# Refining a nanobody against tautomerase YolI

The surface of the Actinomycetes tautomerase YolI covered by this nanobody took in a proline-containing loop, a neighbouring stretch of loop and helix, and the C-terminal tail. The binder's CDR2 and nearby framework faced the first two, while CDR3 ran along the tail.

Target sequence: MPLIQVHLARDTFDKHHAAIGDAIHDAQIAALGIPADDRFQIFTPHDAGELKFDPAYNNVQRQNLLVVRVIAVHMYDVATKRKFFQAVVDRLEPLGIRPEDVLISLTENGFEDWYAGKL

Starting nanobody: QVQLVESGGGLVQAGGSLRLSCTASGYIDDIYLMAWYRQAPGKERELVAAIWNGGHIMYADSVKGRFTISRDNTKNTVSLQMDSLKPEDTAVYYCNAAIYDRERGYFEEFWGQGTQVTVSS

Predicted complex (target, then binder):
Amino acid sequence: MPLIQVHLARDTFDKHHAAIGDAIHDAQIAALGIPADDRFQIFTPHDAGELKFDPAYNNVQRQNLLVVRVIAVHMYDVATKRKFFQAVVDRLEPLGIRPEDVLISLTENGFEDWYAGKL
Amino acid sequence: QVQLVESGGGLVQAGGSLRLSCTASGYIDDIYLMAWYRQAPGKERELVAAIWNGGHIMYADSVKGRFTISRDNTKNTVSLQMDSLKPEDTAVYYCNAAIYDRERGYFEEFWGQGTQVTVSS
């Protein structure tokens, strides 16, 4: 039941938001094994001045930052999380999103930290 | 009160097979996910396999092709068939379930007490 939050430039959103959403969802299925209908995504497009970063931090050259924040239940070991990160990066690259521009952060919680609606 | 009861552990020679079983009892609305975890001495608990209520399955890379998870929703039972066992598979195996209380909209998580699997060389 991961919650995905994507922060990106407005131009990137306007051109690619649907494909980005599909790429991340497909990565979750491929690496994390979630059901195909387990899709919760928030896109926040940003104007100039709203995404701030040093373009050379840790010698990684960033030009057009895209941030993926993930909240997910703690189920997976580090190797599986790294496969998920790589799967996201690999699926975004054909869209013209450089690996250097992707920042992914995963916050883990428990099953009992979720309200998922009721009948 | 939901309880998870594991069975099927024991001692086996390398290359052998074991089948673990776990049955959930008590009031159960929707078992969203059932999983097997294992913990070897000196190591952290790790996910072995998971099966979602829609039938989606995940395996840890270390067990792919050797272990098979299956689920019987009529009996609220999850099983782990473990073939081609290796000494590295020696661990306490824990059953895990996440139950979706759809009347209230939240989840409850339960763990079994564990069953020992020992694979001798």

All structures and binding effects described here came from computer modelling, not experiment. Residues are numbered sequentially along each chain, and each round mutated the running best.

## The binder's loops at Pro35, Tyr115 and Tyr76

The first round changed the binder's histidine 56 to serine. His56, in CDR2, had rested against the target's Pro35. With serine in place, the binder was predicted to outbind the running best, and the mutation was kept. Ser56 still met Pro35, so the contacts did not explain the gain, though a small side chain may have fitted more easily beside the rigid proline.

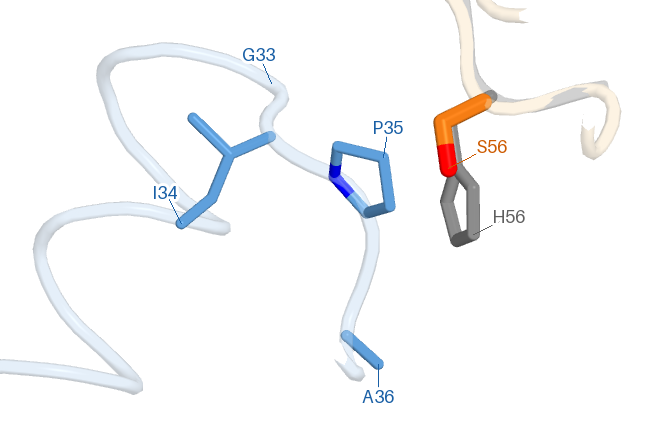
Histidine 56 to serine near the target's Gly33, Ile34, Pro35 and Ala36, with the old side chain gray, the new one orange and target residues blue. The close-ups each come from a single predicted structure, whose polar contacts are dashed; the discussion ignores those that don't recur across predictions.

Next, CDR3 tyrosine 106, which had only grazed the target's Trp114, was changed to threonine. Compared with the running best, predicted affinity was about the same, and tyrosine stayed. Thr106 brushed Trp114 and Tyr115, while the binder's Glu108 came near the like-charged Glu112 of the target. The ring had probably contributed little.

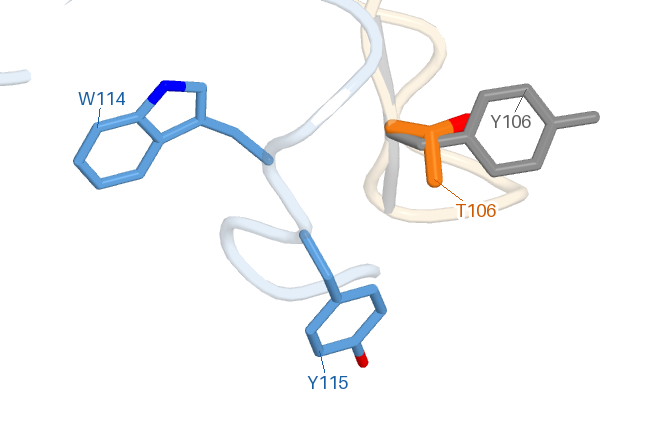
Tyrosine 106 to threonine, with the target's Trp114 and Tyr115.

The third round changed isoleucine 57 to threonine and methionine 58 to phenylalanine, both in CDR2. Ile57 had skimmed the target's Gly33, and Met58 had lain against its Tyr76. For this pair, computed binding was higher, and both were carried forward. Thr57 remained peripheral, but Phe58 reached Leu32 and Thr80 as well as Tyr76, suggesting that a broad ring filled this largely nonpolar patch better. The binder's Asp61 also settled against the target's Lys83, and its Tyr106 against Tyr115.

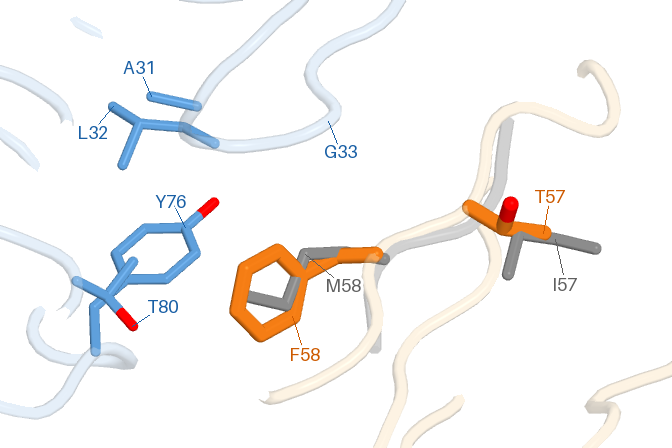
Isoleucine 57 to threonine and methionine 58 to phenylalanine, with the target's Ala31, Leu32, Gly33, Tyr76 and Thr80.

## CDR2 from Pro35 to Thr80, with CDR3 opposite the tail

The following round changed tryptophan 52 to lysine and serine 56 to isoleucine. Trp52, in CDR2, had covered the target's Gly33, Ile34, Pro35 and Met75, with Ser56 also on Pro35. Swapping these in left a far weaker predicted binder, with no reliable placement on the target. A flexible, charged lysine would suit that nonpolar surface poorly, although isoleucine may have shared the blame.

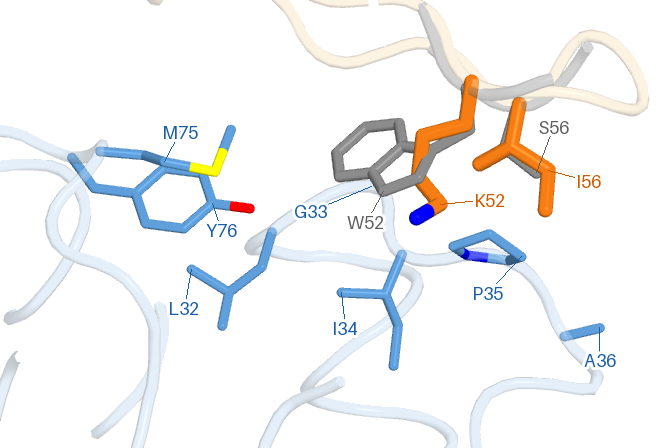
Tryptophan 52 to lysine and serine 56 to isoleucine, laid onto the earlier pose, with the target's Leu32 to Ala36, Met75 and Tyr76.

Phenylalanine 58, spanning the target's Leu32, Tyr76 and Thr80, was then changed to isoleucine. On this prediction, the mutation made binding weaker. Ile58 held Leu32 and Tyr76 but missed Thr80, and the binder's Leu47, Ser56 and Asp61 lost their close fit with Tyr76, Pro35 and Lys83 respectively. A shorter, branched side chain apparently could not stand in for the ring.

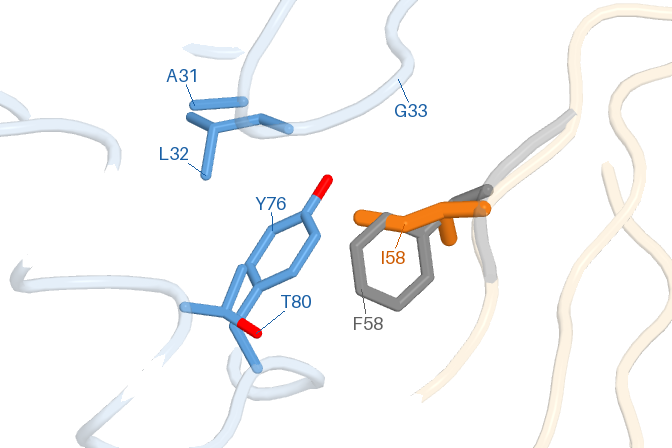
Phenylalanine 58 to isoleucine, with the target's Ala31 to Gly33, Tyr76 and Thr80.

The sixth round changed tryptophan 52 to glutamine and phenylalanine 107 to methionine. Trp52 had covered the target's Pro35 loop and Met75, and Phe107, in CDR3, had nestled among its Met1, Phe111, Trp114 and Ala116. The binder bearing both fell far short of the running best in the prediction, and its position was uncertain. Each mutation removed a large ring from a hydrophobic site, so either could have been responsible.

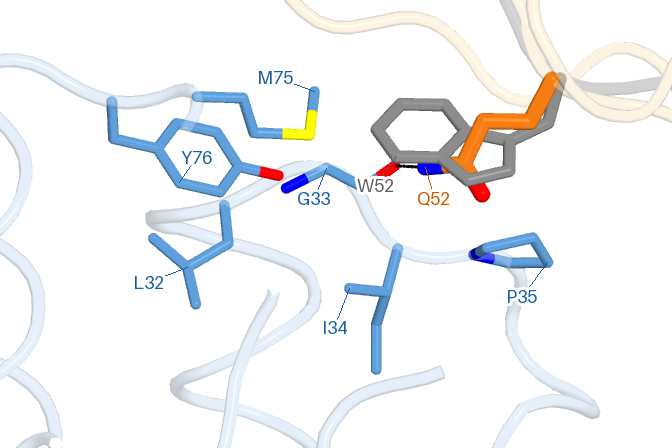
Tryptophan 52 to glutamine, with the target's Leu32 to Pro35, Met75 and Tyr76.

Then came phenylalanine 58 to leucine and alanine 98 to glycine. Phe58 had bridged the target's Leu32, Tyr76 and Thr80, while Ala98, in CDR3, had touched its Phe111. With these in place, the modelled binder underperformed the running best. Leu58 missed Thr80, and the same neighbouring contacts loosened as with isoleucine, although Ser56 gained a hydrogen bond to the target's Gly33 backbone. Gly98 hardly reached Phe111. Both mutations probably left nonpolar space unfilled.

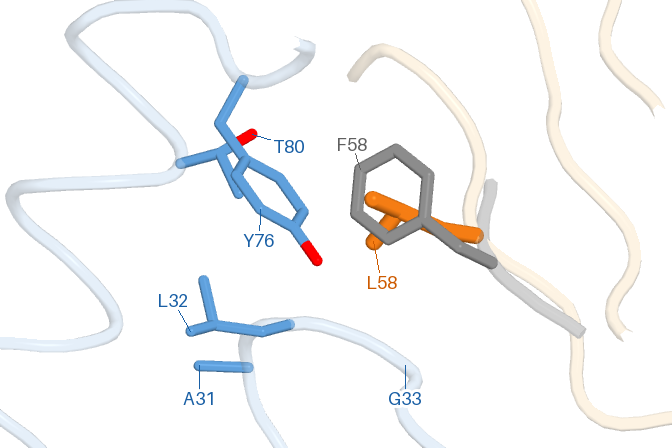
Phenylalanine 58 to leucine, with the target's Ala31 to Gly33, Tyr76 and Thr80.

## The Ala116 backbone and the surrounding patches

Within CDR3, the next round changed tyrosine 100 to asparagine and glutamate 108 to aspartate. Tyr100 had leaned on the target's Ala116 and hydrogen-bonded to the backbone of Ala116 and Gly117, while Glu108 had grazed its Glu112. Relative to the running best, the variant showed essentially no change in predicted affinity and was not kept. Asn100 made no lasting contact, and Asp108 sat near the like-charged Glu112. Tyr100's hydrogen bonds may have been worth little more than the bonds to water they replaced.

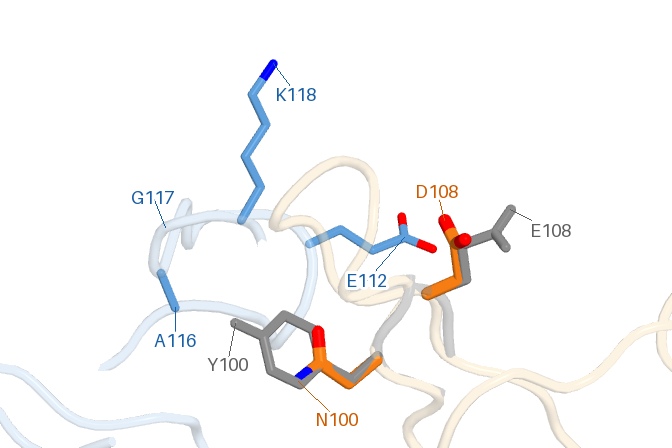
Tyrosine 100 to asparagine and glutamate 108 to aspartate, with the target's Glu112 and Ala116 to Lys118.

The ninth round changed phenylalanine 58 to tyrosine and phenylalanine 107 to alanine. The former had contacted the target's Leu32, Tyr76 and Thr80, the latter its Met1, Phe111, Trp114 and Ala116. Computed binding was much lower. Tyr58 kept its partners and added a hydrogen bond to Thr80, but Ala107 only skimmed Phe111 and Glu112, and the binder's Tyr100 let go of the tail. Emptying the hydrophobic site around position 107 was the likelier cause.

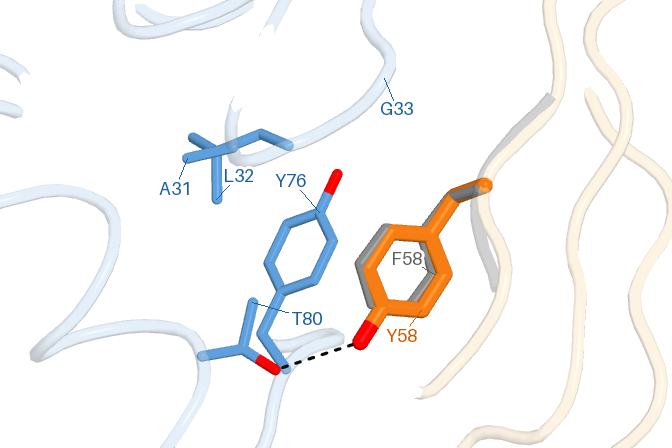
Phenylalanine 58 to tyrosine, with the target's Ala31 to Gly33, Tyr76 and Thr80.

Phenylalanine 58 to tyrosine, at the same Tyr76 patch, was next paired with arginine 102 to glycine. Arg102, in CDR3, had lain against the target's Leu119 and shared a backbone hydrogen bond with it. These swaps left a roughly equal predicted binder, so the running best stood. Tyr58 again bonded to Thr80, and Gly102 kept the backbone bond, which needs no side chain. The binder's Tyr100 shifted its side-chain contact from Ala116 to Leu119, and its Glu109 lost a backbone bond to Glu112. Tyrosine thus seemed tolerable at 58, pointing to Ala107 as the previous round's problem.

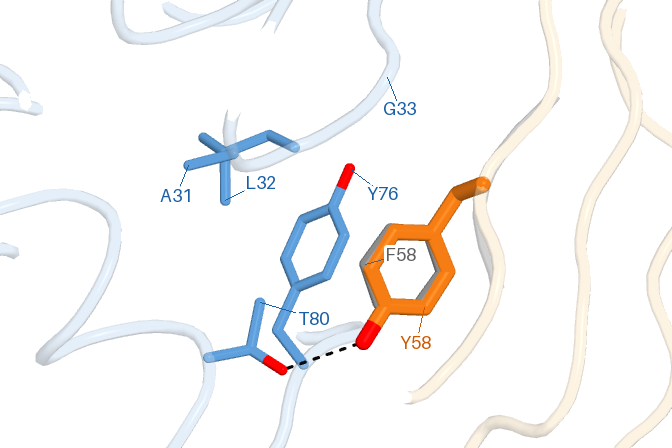
Phenylalanine 58 to tyrosine, with the target's Ala31 to Gly33, Tyr76 and Thr80.

Another round changed tryptophan 52 to asparagine and glutamate 108 to arginine. Trp52 had covered the target's Pro35 loop and Met75, whereas Glu108 had only brushed its Glu112. On this prediction, the pair made binding far weaker, and no dependable complex emerged. Arginine might have complemented Glu112, so the small, polar asparagine on a nonpolar surface was the more plausible cause.

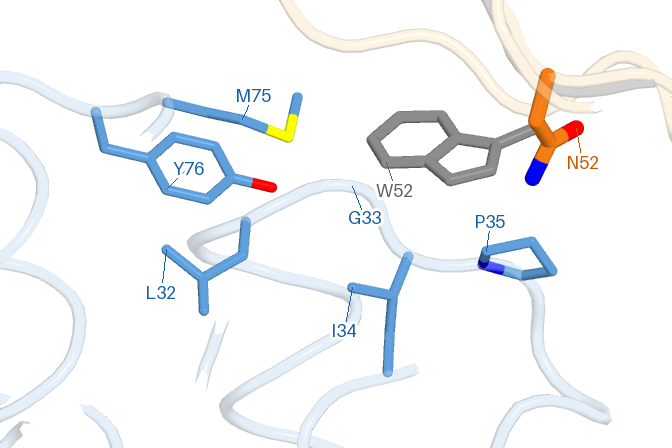
Tryptophan 52 to asparagine, laid onto the earlier pose, with the target's Leu32 to Pro35, Met75 and Tyr76.

Glycine 105, whose backbone had hydrogen-bonded to that of the target's Ala116, was then changed to arginine. This binder underperformed the running best in the model. Arg105 kept that bond, lay against Tyr115 and Gly117, and bonded to the Gly117 backbone. However, the binder's Tyr100 lost its bond to Gly117, and Arg102 lost its bond to Leu119. The added bulk seemed to disturb CDR3's fit along the tail.

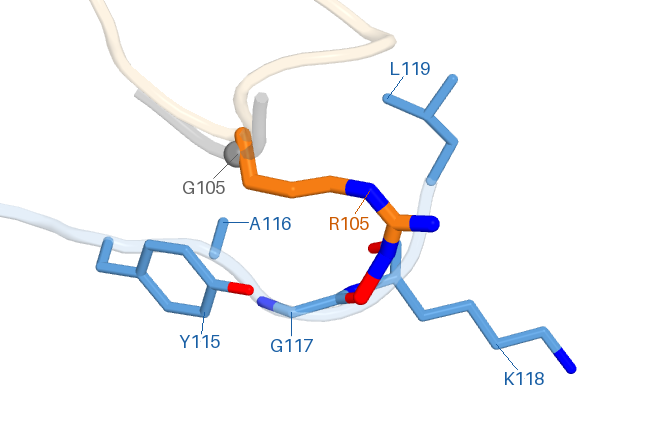
Glycine 105 to arginine, with the target's Tyr115 to Leu119.

The thirteenth round changed arginine 104 to glutamine and phenylalanine 107 to arginine. Arg104 had skimmed the target's Tyr115 and Lys118, and Phe107 had filled the site beside its Phe111 and Trp114. With both in place, the binder was predicted to trail the running best by a wide margin. Gln104 had no stable contact, Arg107 merely grazed Phe111 and Glu112, and the binder's Tyr100 slipped from Ala116 and Gly117 to Leu119. A charged chain was probably a poor replacement for the ring.

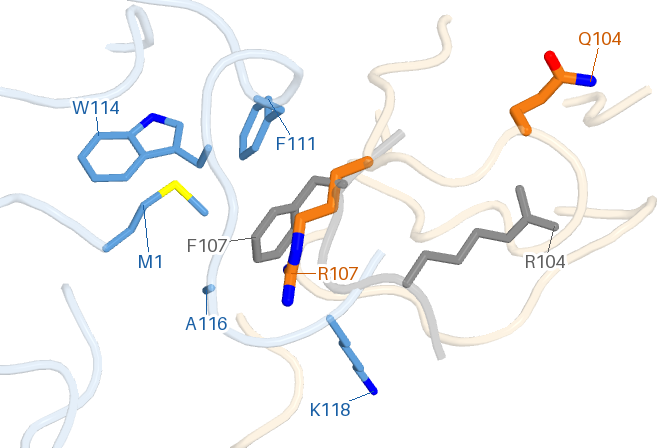
Arginine 104 to glutamine and phenylalanine 107 to arginine, with the target's Met1, Phe111, Trp114, Ala116 and Lys118.

## The Tyr76 patch, the Pro35 loop and the tail

Next, phenylalanine 58, set against the target's Leu32, Tyr76 and Thr80, was returned to methionine, with Thr57 retained. Compared with the running best, this binder showed a loss of predicted affinity. Met58 reached Tyr76 and Thr80 but not Leu32, and the binder's Tyr106 left Tyr115. This single reversal supported crediting phenylalanine for the third round's gain.

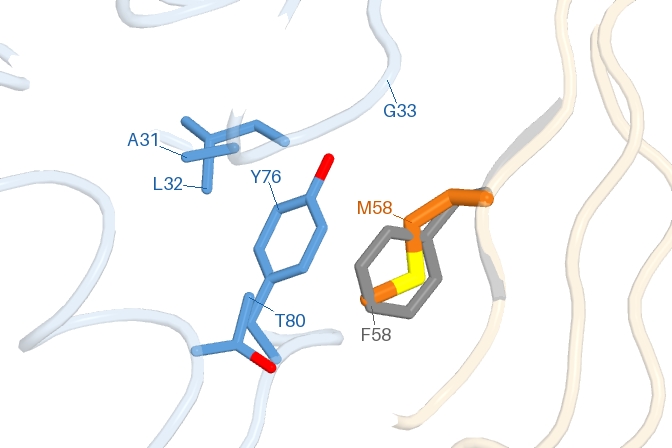
Phenylalanine 58 to methionine, with the target's Ala31 to Gly33, Tyr76 and Thr80.

Serine 56 to proline was then combined with glycine 105 to arginine. Ser56 had touched the target's Pro35, and Gly105 had bonded to its Ala116 backbone. Computed binding was far lower, and the binder could not be placed reliably. Arg105 alone had cost less, suggesting that proline added harm, perhaps by constraining the CDR2 backbone.

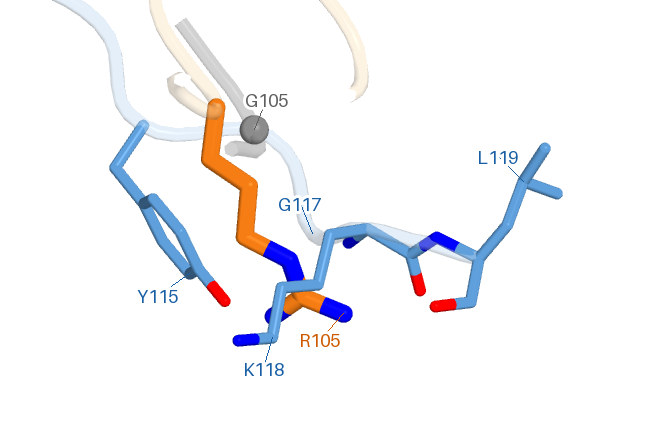
Glycine 105 to arginine, laid onto the earlier pose, with the target's Tyr115 and Gly117 to Leu119.

Tryptophan 52, over the target's Gly33, Ile34, Pro35 and Met75, was next changed to leucine. This swap alone left a much weaker predicted binder. Leu52 retained only Pro35, while the binder's Asp61 eased away from Lys83 and its Glu109 lost the backbone bond to Glu112. Hydrophobicity was apparently not enough without the breadth of the indole ring.

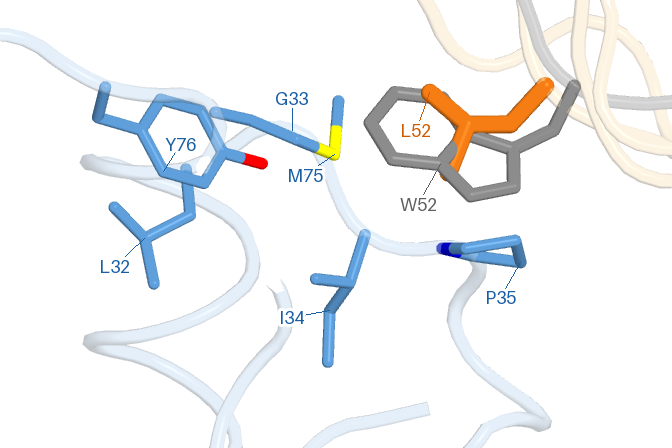
Tryptophan 52 to leucine, with the target's Leu32 to Pro35, Met75 and Tyr76.

The seventeenth round changed serine 56 to leucine and glutamate 109 to valine. Ser56 had met the target's Pro35, and Glu109, in CDR3, had rested on its Phe111 with a backbone hydrogen bond to Glu112. On this prediction, the pair made binding far weaker. Leu56 still touched Pro35, and Val109 contacted Phe111 and Glu112 without the bond. The binder's Asp61 and Tyr106 loosened from Lys83 and Tyr115. Crowding at 56 or the lost bond may have mattered, but the contacts did not explain so large a drop.

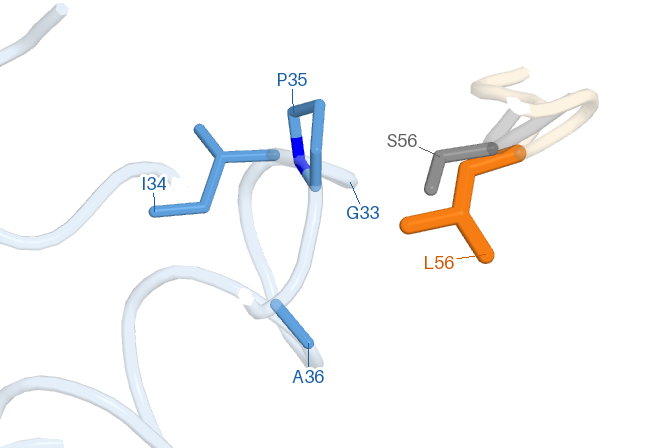
Serine 56 to leucine, with the target's Gly33 to Ala36.

## What the target wants from a binder

The best design overall came from the third round and carried Ser56, Thr57 and Phe58. It was predicted to bind far better than the starting nanobody, with a confidently modelled interface.

Final nanobody: QVQLVESGGGLVQAGGSLRLSCTASGYIDDIYLMAWYRQAPGKERELVAAIWNGGSTFYADSVKGRFTISRDNTKNTVSLQMDSLKPEDTAVYYCNAAIYDRERGYFEEFWGQGTQVTVSS

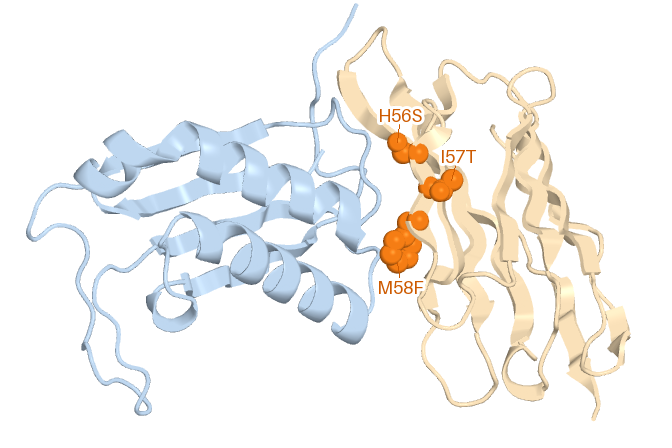
The final complex, with the target pale blue, the binder pale orange and side chains that differ from the start as orange spheres.

The predictions favored broad aromatic side chains at three binder positions: tryptophan at 52 over the target's Pro35 loop and Met75, phenylalanine or possibly tyrosine at 58 across Leu32, Tyr76 and Thr80, and phenylalanine at 107 beside Phe111 and Trp114. The evidence for 107 came only from paired mutations. They also favored a small serine at 56 and glycine at 105, where CDR3 followed the target's backbone. The binder's positions 100, 102, 106 and 108 appeared more forgiving.

The predictions argued against replacing the three rings with aliphatic, polar or charged side chains, against bulk or proline at 56, and against arginine at 105, whose new contacts came at the expense of existing ones.